# Side-chain substitutions in a minibinder against a THUMP domain-containing protein

The target was a THUMP domain-containing protein from Thermoproteota.

Target sequence: MSFNLIITCEPGRENIDWVFSQINSCIGTSYVIVRIRSSLILLAVSNPYEVWYNLKKCLYNKDTPIQRVIPVDEIVDPILDRVSRKAQEYALNRIPRDATYRVTLHGRLYSIDSSGRLVKISSMDAIKAIAEGIDRKVNLKNPDWVVYIRVVPYRRWSYVAAIGVAKAIVYKNIRVGEAVEPL

Starting binder sequence: MKLTKEEVKKLIKEYPELNREAYNNFINDKTGVFVEPYEGPAEKILELSEEEFEEFQTYLYFYLGL

Computed backbone of the complex, before any changes:
Amino acid sequence: MSFNLIITCEPGRENIDWVFSQINSCIGTSYVIVRIRSSLILLAVSNPYEVWYNLKKCLYNKDTPIQRVIPVDEIVDPILDRVSRKAQEYALNRIPRDATYRVTLHGRLYSIDSSGRLVKISSMDAIKAIAEGIDRKVNLKNPDWVVYIRVVPYRRWSYVAAIGVAKAIVYKNIRVGEAVEPL
Amino acid sequence: MKLTKEEVKKLIKEYPELNREAYNNFINDKTGVFVEPYEGPAEKILELSEEEFEEFQTYLYFYLGL
């Protein structure tokens, strides 16, 4: 089963239990738990951007073990060409021509060399390669939009790249429960 | 081309998120295993050794557009 929402939290079983108590209180129980690994929670929800908004609003100025709530549009293998193709597709469809953006990459992507082997790619080279196919202005400091890519463990022995493209506020690195800019 | 730790302290205050992203790219590229992104205070960057700090600056320059 695929996921479309990533939640990170403070470590420990008590904190995971607290996270779900808060999620249930804020948005009910109509989500599917795809995977929990340590402090990383992968969920399937009907509308990940609506859940992001509702959790942020519900928990504003409240004590919470939740760190991040991250909407995901698509998951693909963590291969640079595949990630680039999908990230560029979403970016060109969503980012207005006069808006700025940034690529944010957490995790490791691979390329395929001439012998068919997987080769690690540096974060900066991967970000540059992804940005090459996005005909929009880059602003690394204060973008209007973010192309967010996060590699996560998905199954027992595999990783996937989770891709999301949204306005910068969605992916801003501010903990849930802290003050956020108006939407 | 080379930032002092005092200059980075100022950049951390002005751009804490950007410094954390540069830090996470640096750590991820340096390690051979999967590591969750660091999501705590950006001041952790000041704990890097002198050699690590020199290497980290390349990542920070990328984000600053220098």

All structures and binding effects described here were predicted computationally, and none was measured.

## Helix 4 and the central loop

Versus the starting design, E50->K was predicted to bind better. Neither side chain made a steady target contact from this position in helix 4. Elsewhere, binder Y63 gained a hydrogen bond to target S123 and packing against target I127, and the backbone of binder L64 gained a hydrogen bond to target K141. The charge reversal may therefore have acted indirectly. K50 was carried forward.

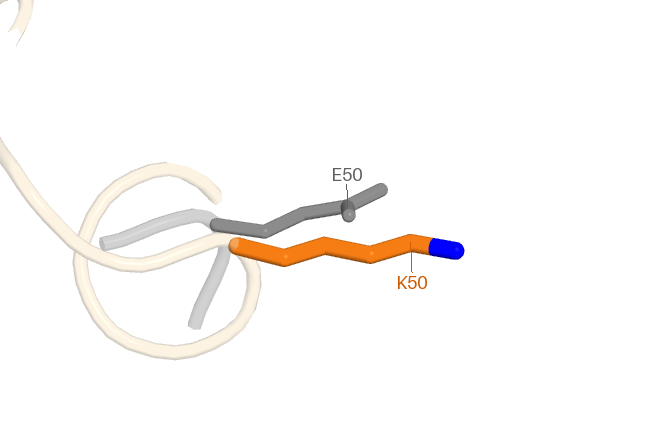
E50->K, with the old side chain in gray and the new in orange; target residues, blue in close-ups, are too distant to be drawn. Each close-up shows one of several predicted models, with close polar atoms joined by dashes; some don't hold up in repeat predictions, and the text doesn't count them.

With V35->K, the modelled binder held the target about as firmly as the best design so far. Neither valine nor lysine engaged the target consistently from this loop position, and V35 was retained.

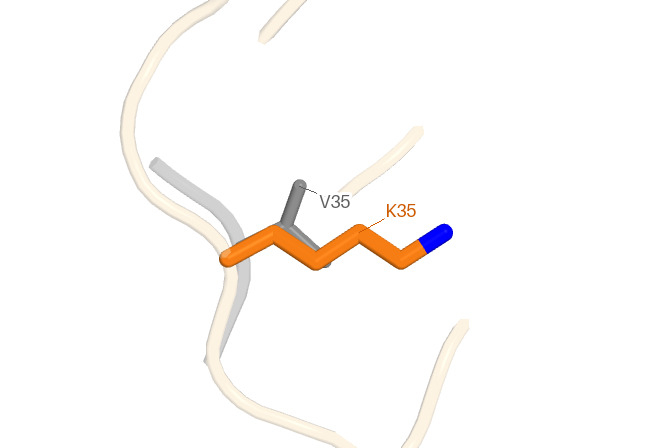
V35->K, with no target residue near enough to be drawn.

The next step, F62->V in helix 4, greatly worsened predicted binding. The phenylalanine ring had rested against target M124, I127 and K128, whereas valine reached only M124. The shorter side chain probably covered this largely nonpolar patch less well, and F62 was kept.

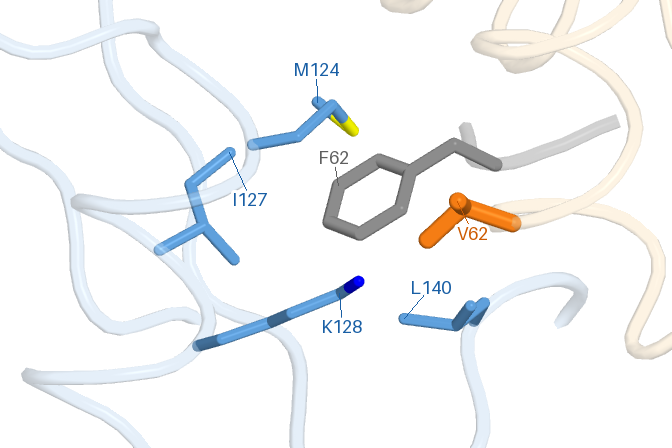
F62->V beside target M124, I127, K128 and L140.

## Helix 2 and the loop that follows it

In the D29->T variant, the binder's predicted hold on the target was far weaker. D29, in helix 2, had lain against target S122 and S123 and hydrogen-bonded to both the backbone and the side chain of S123. The variant could not be placed reliably on the target. A single neutral hydroxyl was presumably a poor replacement for a carboxylate with two acceptor oxygens.

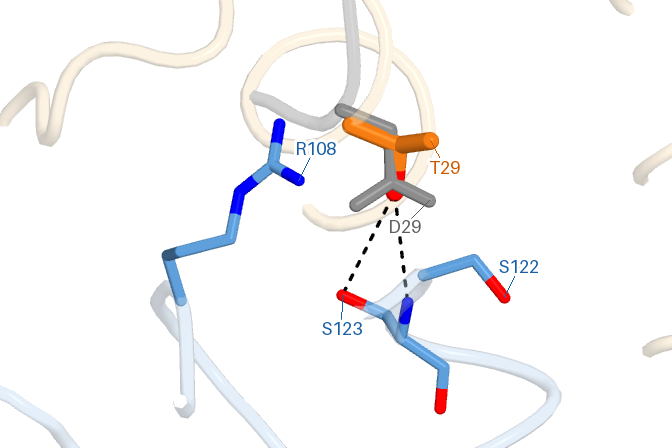
D29->T beside target R108, S122 and S123.

Versus the best design so far, D29->P was predicted to bind far worse, and its position on the target was uncertain. The proline side chain could offer neither hydrogen bond to target S123, and it may also have distorted the helix.

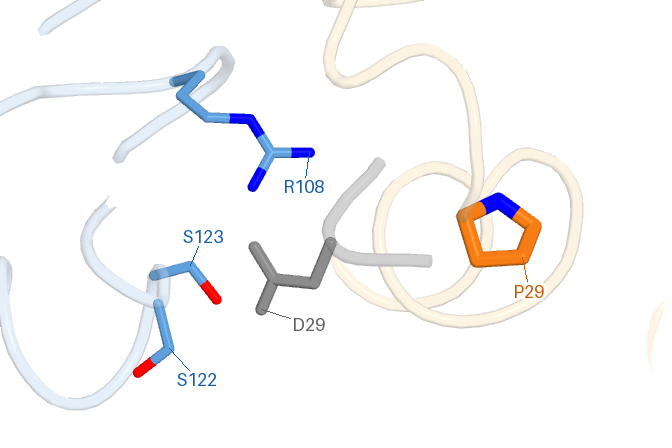
D29->P laid onto the earlier design's pose, with target R108, S122 and S123.

With D29->W, the modelled binder held the target far less firmly, and no dependable complex emerged. The indole lacked the acceptor oxygens that had engaged target S123, and its bulk may have been an added burden.

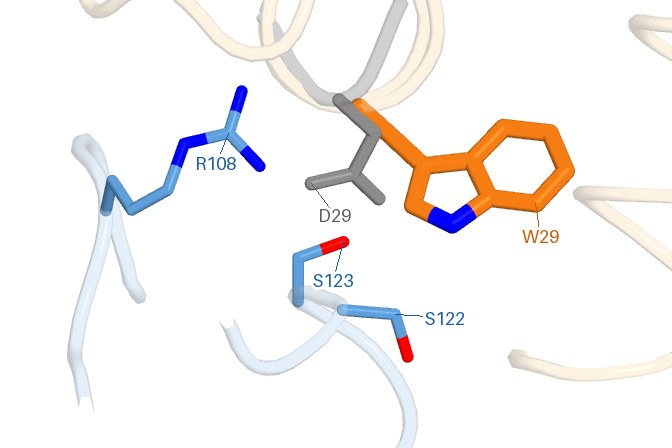
D29->W laid onto the earlier design's pose, near target R108, S122 and S123.

When D29->A was tested, predicted binding worsened greatly, again without a reliable bound arrangement. Alanine is small and suits helices, so the result pointed to loss of the carboxylate as the problem, more than crowding or backbone strain. D29 was retained.

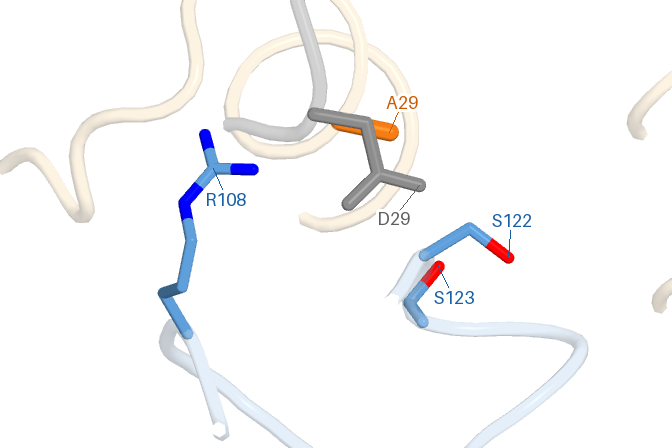
D29->A superimposed on the earlier design's pose, with target R108, S122 and S123.

In the E39->S variant, the computed hold on the target was weaker. This loop glutamate had packed against target Q67 and R68 and formed a salt bridge with R68, while serine only grazed Q67. The backbone of binder G32 gained a hydrogen bond to target K120, but binder N28 and P37 lost their packing against target G107 and H106, respectively. Serine probably lacked the reach and charge to engage the arginine, and E39 stayed.

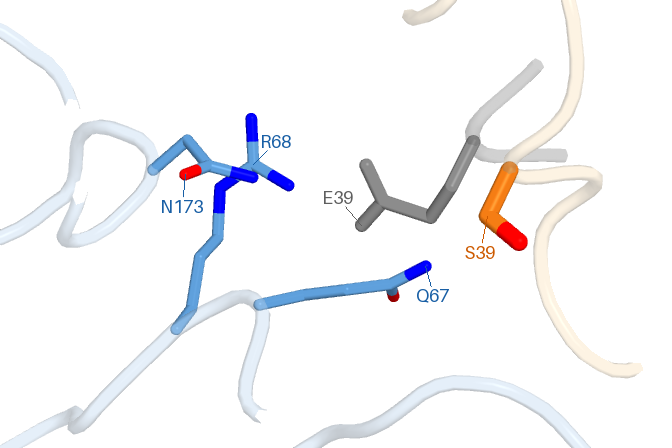
E39->S beside target Q67, R68 and N173.

Compared with the best design so far, N25->K was predicted to bind far worse. From helix 2, N25 had hydrogen-bonded to the backbone of target L105 and packed against target S123. A long, charged lysine may not have fitted this close polar contact, although the variant's placement was too uncertain to show it. N25 was kept.

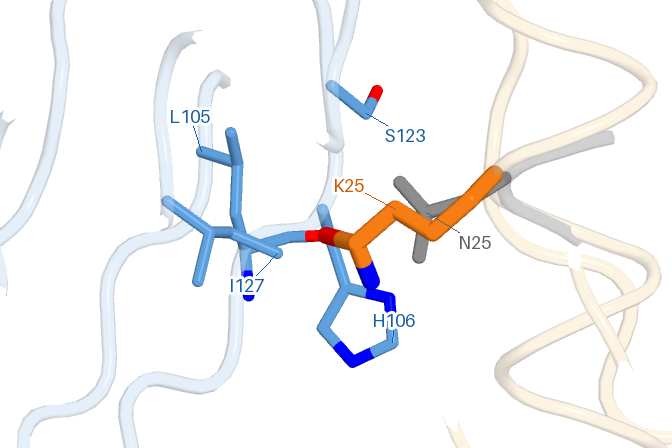
N25->K beside target L105, H106, S123 and I127.

With P37->H, the modelled binder held the target less firmly. Histidine preserved the loop proline's packing against target H106 and R150 and added a hydrogen bond to H106. Binder D29 also gained a salt bridge and a backbone hydrogen bond to target R108. These gains did not explain the decline, which might have reflected the loss of proline's rigidity. The substitution was dropped.

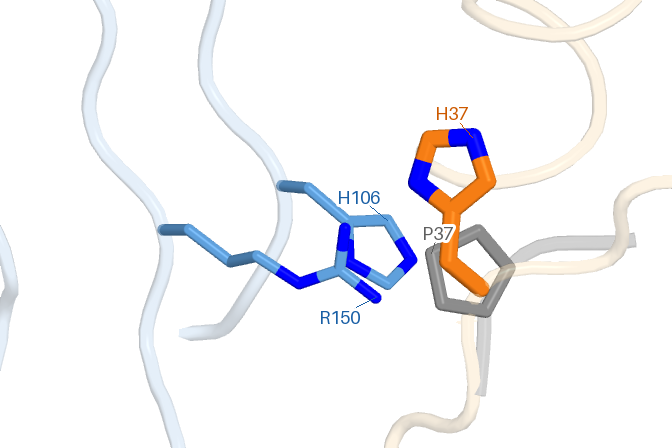
P37->H beside target H106 and R150.

The following step, D29->L, greatly worsened predicted binding and left the binder without a trustworthy placement. Leucine branches at the same carbon as aspartate but is nonpolar, which suggested that a similar shape could not stand in for the hydrogen bonds to target S123.

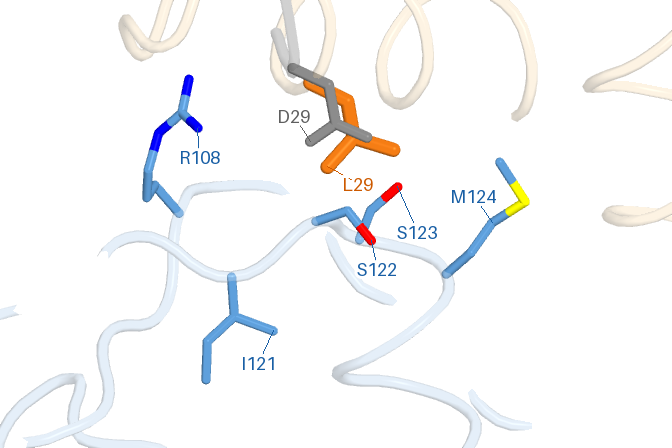
D29->L laid onto the earlier design's pose, with target R108, I121, S122, S123 and M124.

## The C-terminus and the central loop

In the L66->H variant, the predicted hold on the target was weaker. The terminal leucine had only brushed target K141, and histidine made no steady contact. Binder Y63 gained packing against target R102 but lost its contacts with target S123 and I127, and the backbone of binder L64 lost its hydrogen bond to target K141. The substitution may have unsettled the end of the chain, and L66 was retained.

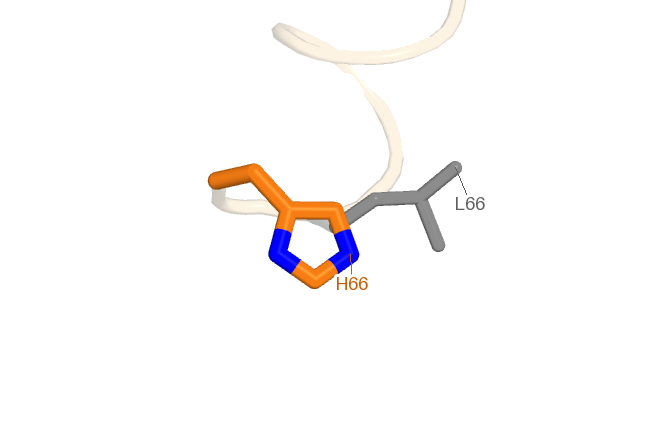
L66->H, with the old binder laid onto the new pose and no target residue close enough to be drawn.

Versus the best design so far, P37->D was predicted to bind far worse. Aspartate formed a salt bridge with target R150 but gave up proline's packing against target H106 and R150. Binder D29 gained a salt bridge with target R108, and binder F34 gained packing against target G107 and V151, while binder L64 lost its backbone hydrogen bond to target K141. Both replacements of P37 had added a polar interaction yet fared worse, suggesting that proline's constraint on the loop mattered more. P37 stayed.

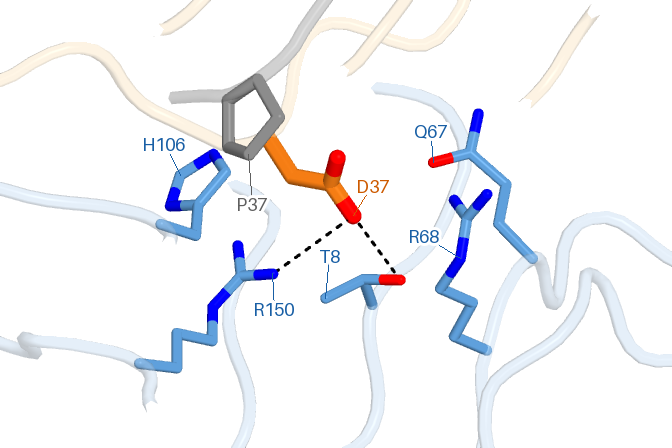
P37->D beside target T8, Q67, R68, H106 and R150.

## Helices 2 and 4

With N19->I, the modelled binder held the target more firmly. Neither residue touched the target steadily from this position in helix 2. However, the neighboring binder L18 gained packing against target R102 and L140, and binder Y59 gained a hydrogen bond to target S123. Binder T58 lost its packing against target M124, as did binder F62 against target I127 and K128, so those F62 contacts were evidently dispensable here. Isoleucine may have altered how the helices sat on the target. I19 was carried forward with K50.

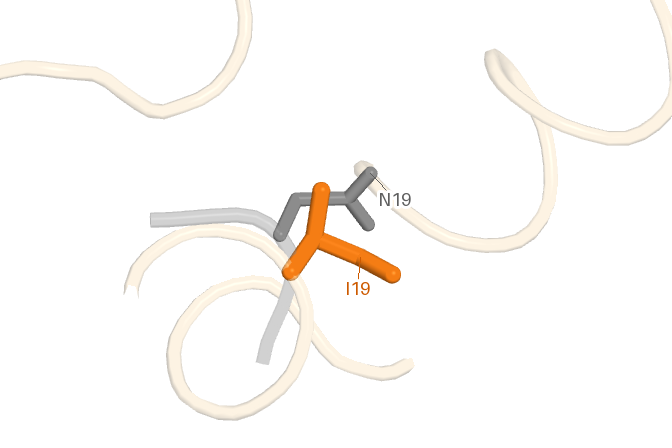
N19->I, with no target residue near enough to be drawn.

When N28->Q was introduced in helix 2, predicted binding held at about the level of the best design so far. The residue's backbone hydrogen bond to target R108 persisted, and glutamine added packing against target G107. A bond made through the backbone was presumably insensitive to this modest lengthening. N28 was retained.

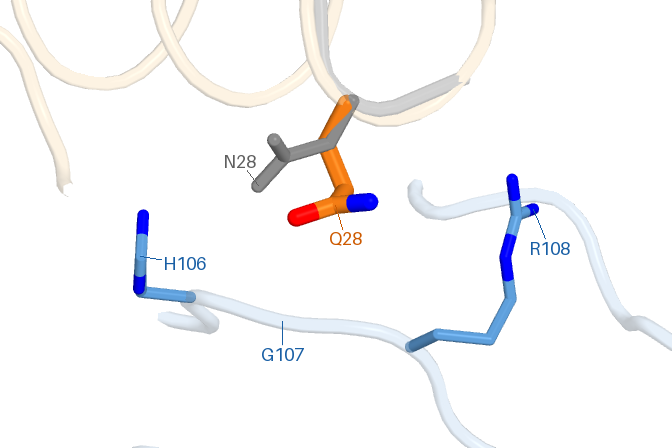
N28->Q beside target H106, G107 and R108.

In the D29->Q variant, the computed hold on the target was far weaker, and no reliable complex was obtained. In the best design so far, D29 formed a salt bridge with target R108 in addition to its contacts with target S122 and S123. Glutamine can hydrogen-bond but is longer and neutral, so the site appeared to need aspartate's charge, its geometry or both.

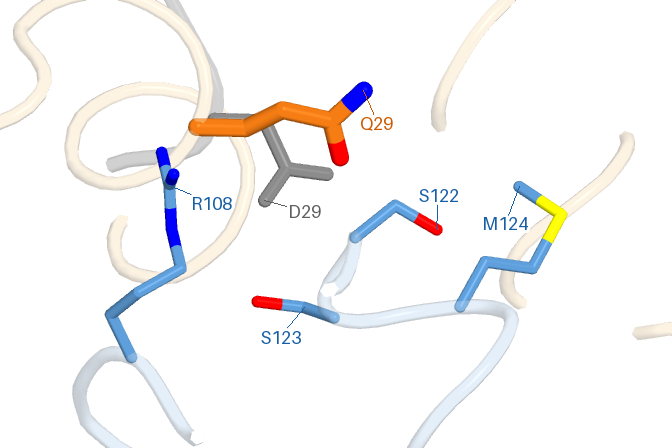
D29->Q beside target R108, S122, S123 and M124.

Relative to the best design so far, Y63->Q in helix 4 was predicted to bind far worse. Tyrosine had packed against target M124 and I127, whereas glutamine only skimmed these residues and target L140. Binder L18 and L66 also lost their packing against target R102 and K128, respectively, and binder Y59 lost its hydrogen bond to target S123. The ring probably both covered the nonpolar patch and supported nearby contacts. Y63 was kept.

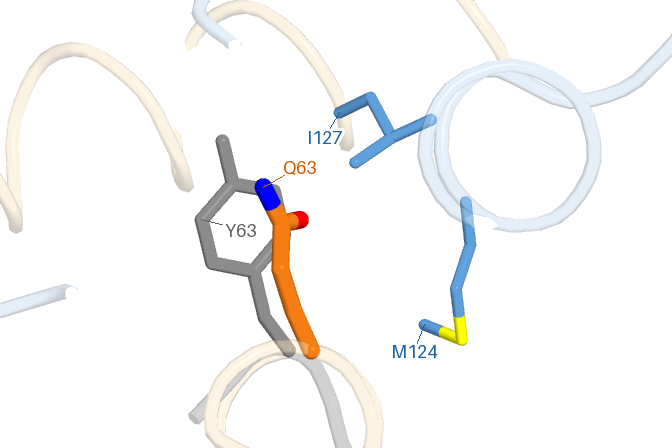
Y63->Q beside target M124 and I127.

## The whole interface

The best design overall combined E50->K and N19->I. It was predicted to bind far better than the starting design, and its interface was modelled with confidence.

Final binder sequence: MKLTKEEVKKLIKEYPELIREAYNNFINDKTGVFVEPYEGPAEKILELSKEEFEEFQTYLYFYLGL

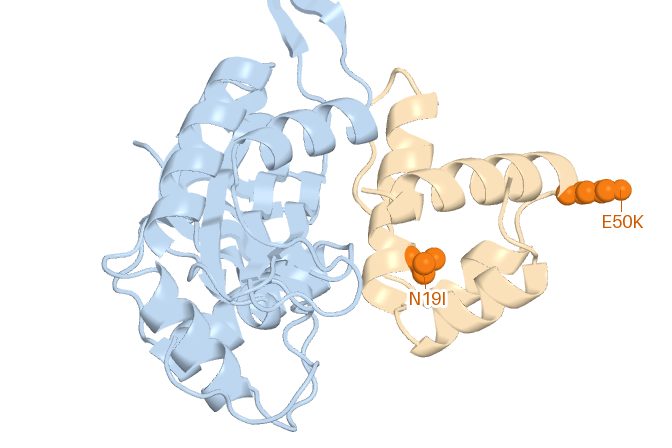
The final complex, with the target in pale blue, the binder in pale orange and the substituted binder side chains I19 and K50 as orange spheres.

The predictions favored a binder with short polar side chains on helix 2: aspartate at position 29, facing target S123 and R108, and asparagine at 25, facing the backbone of target L105. In the central loop, they favored proline at 37 against target H106 and R150, and glutamate at 39 to reach target R68. On helix 4, they favored aromatic rings at 62 and 63 over the patch formed by target M124 and I127, with leucine at 66 nearby. Binder E21 and E36 formed salt bridges with target R102 and R150, respectively, but were not varied.

The predictions argued against replacing D29 or N25, exchanging the aromatic rings for smaller side chains, removing the charge at 39, or trading P37 for an extra polar contact. They favored keeping these interface residues alongside isoleucine at 19 and lysine at 50, neither of which made steady contact with the target.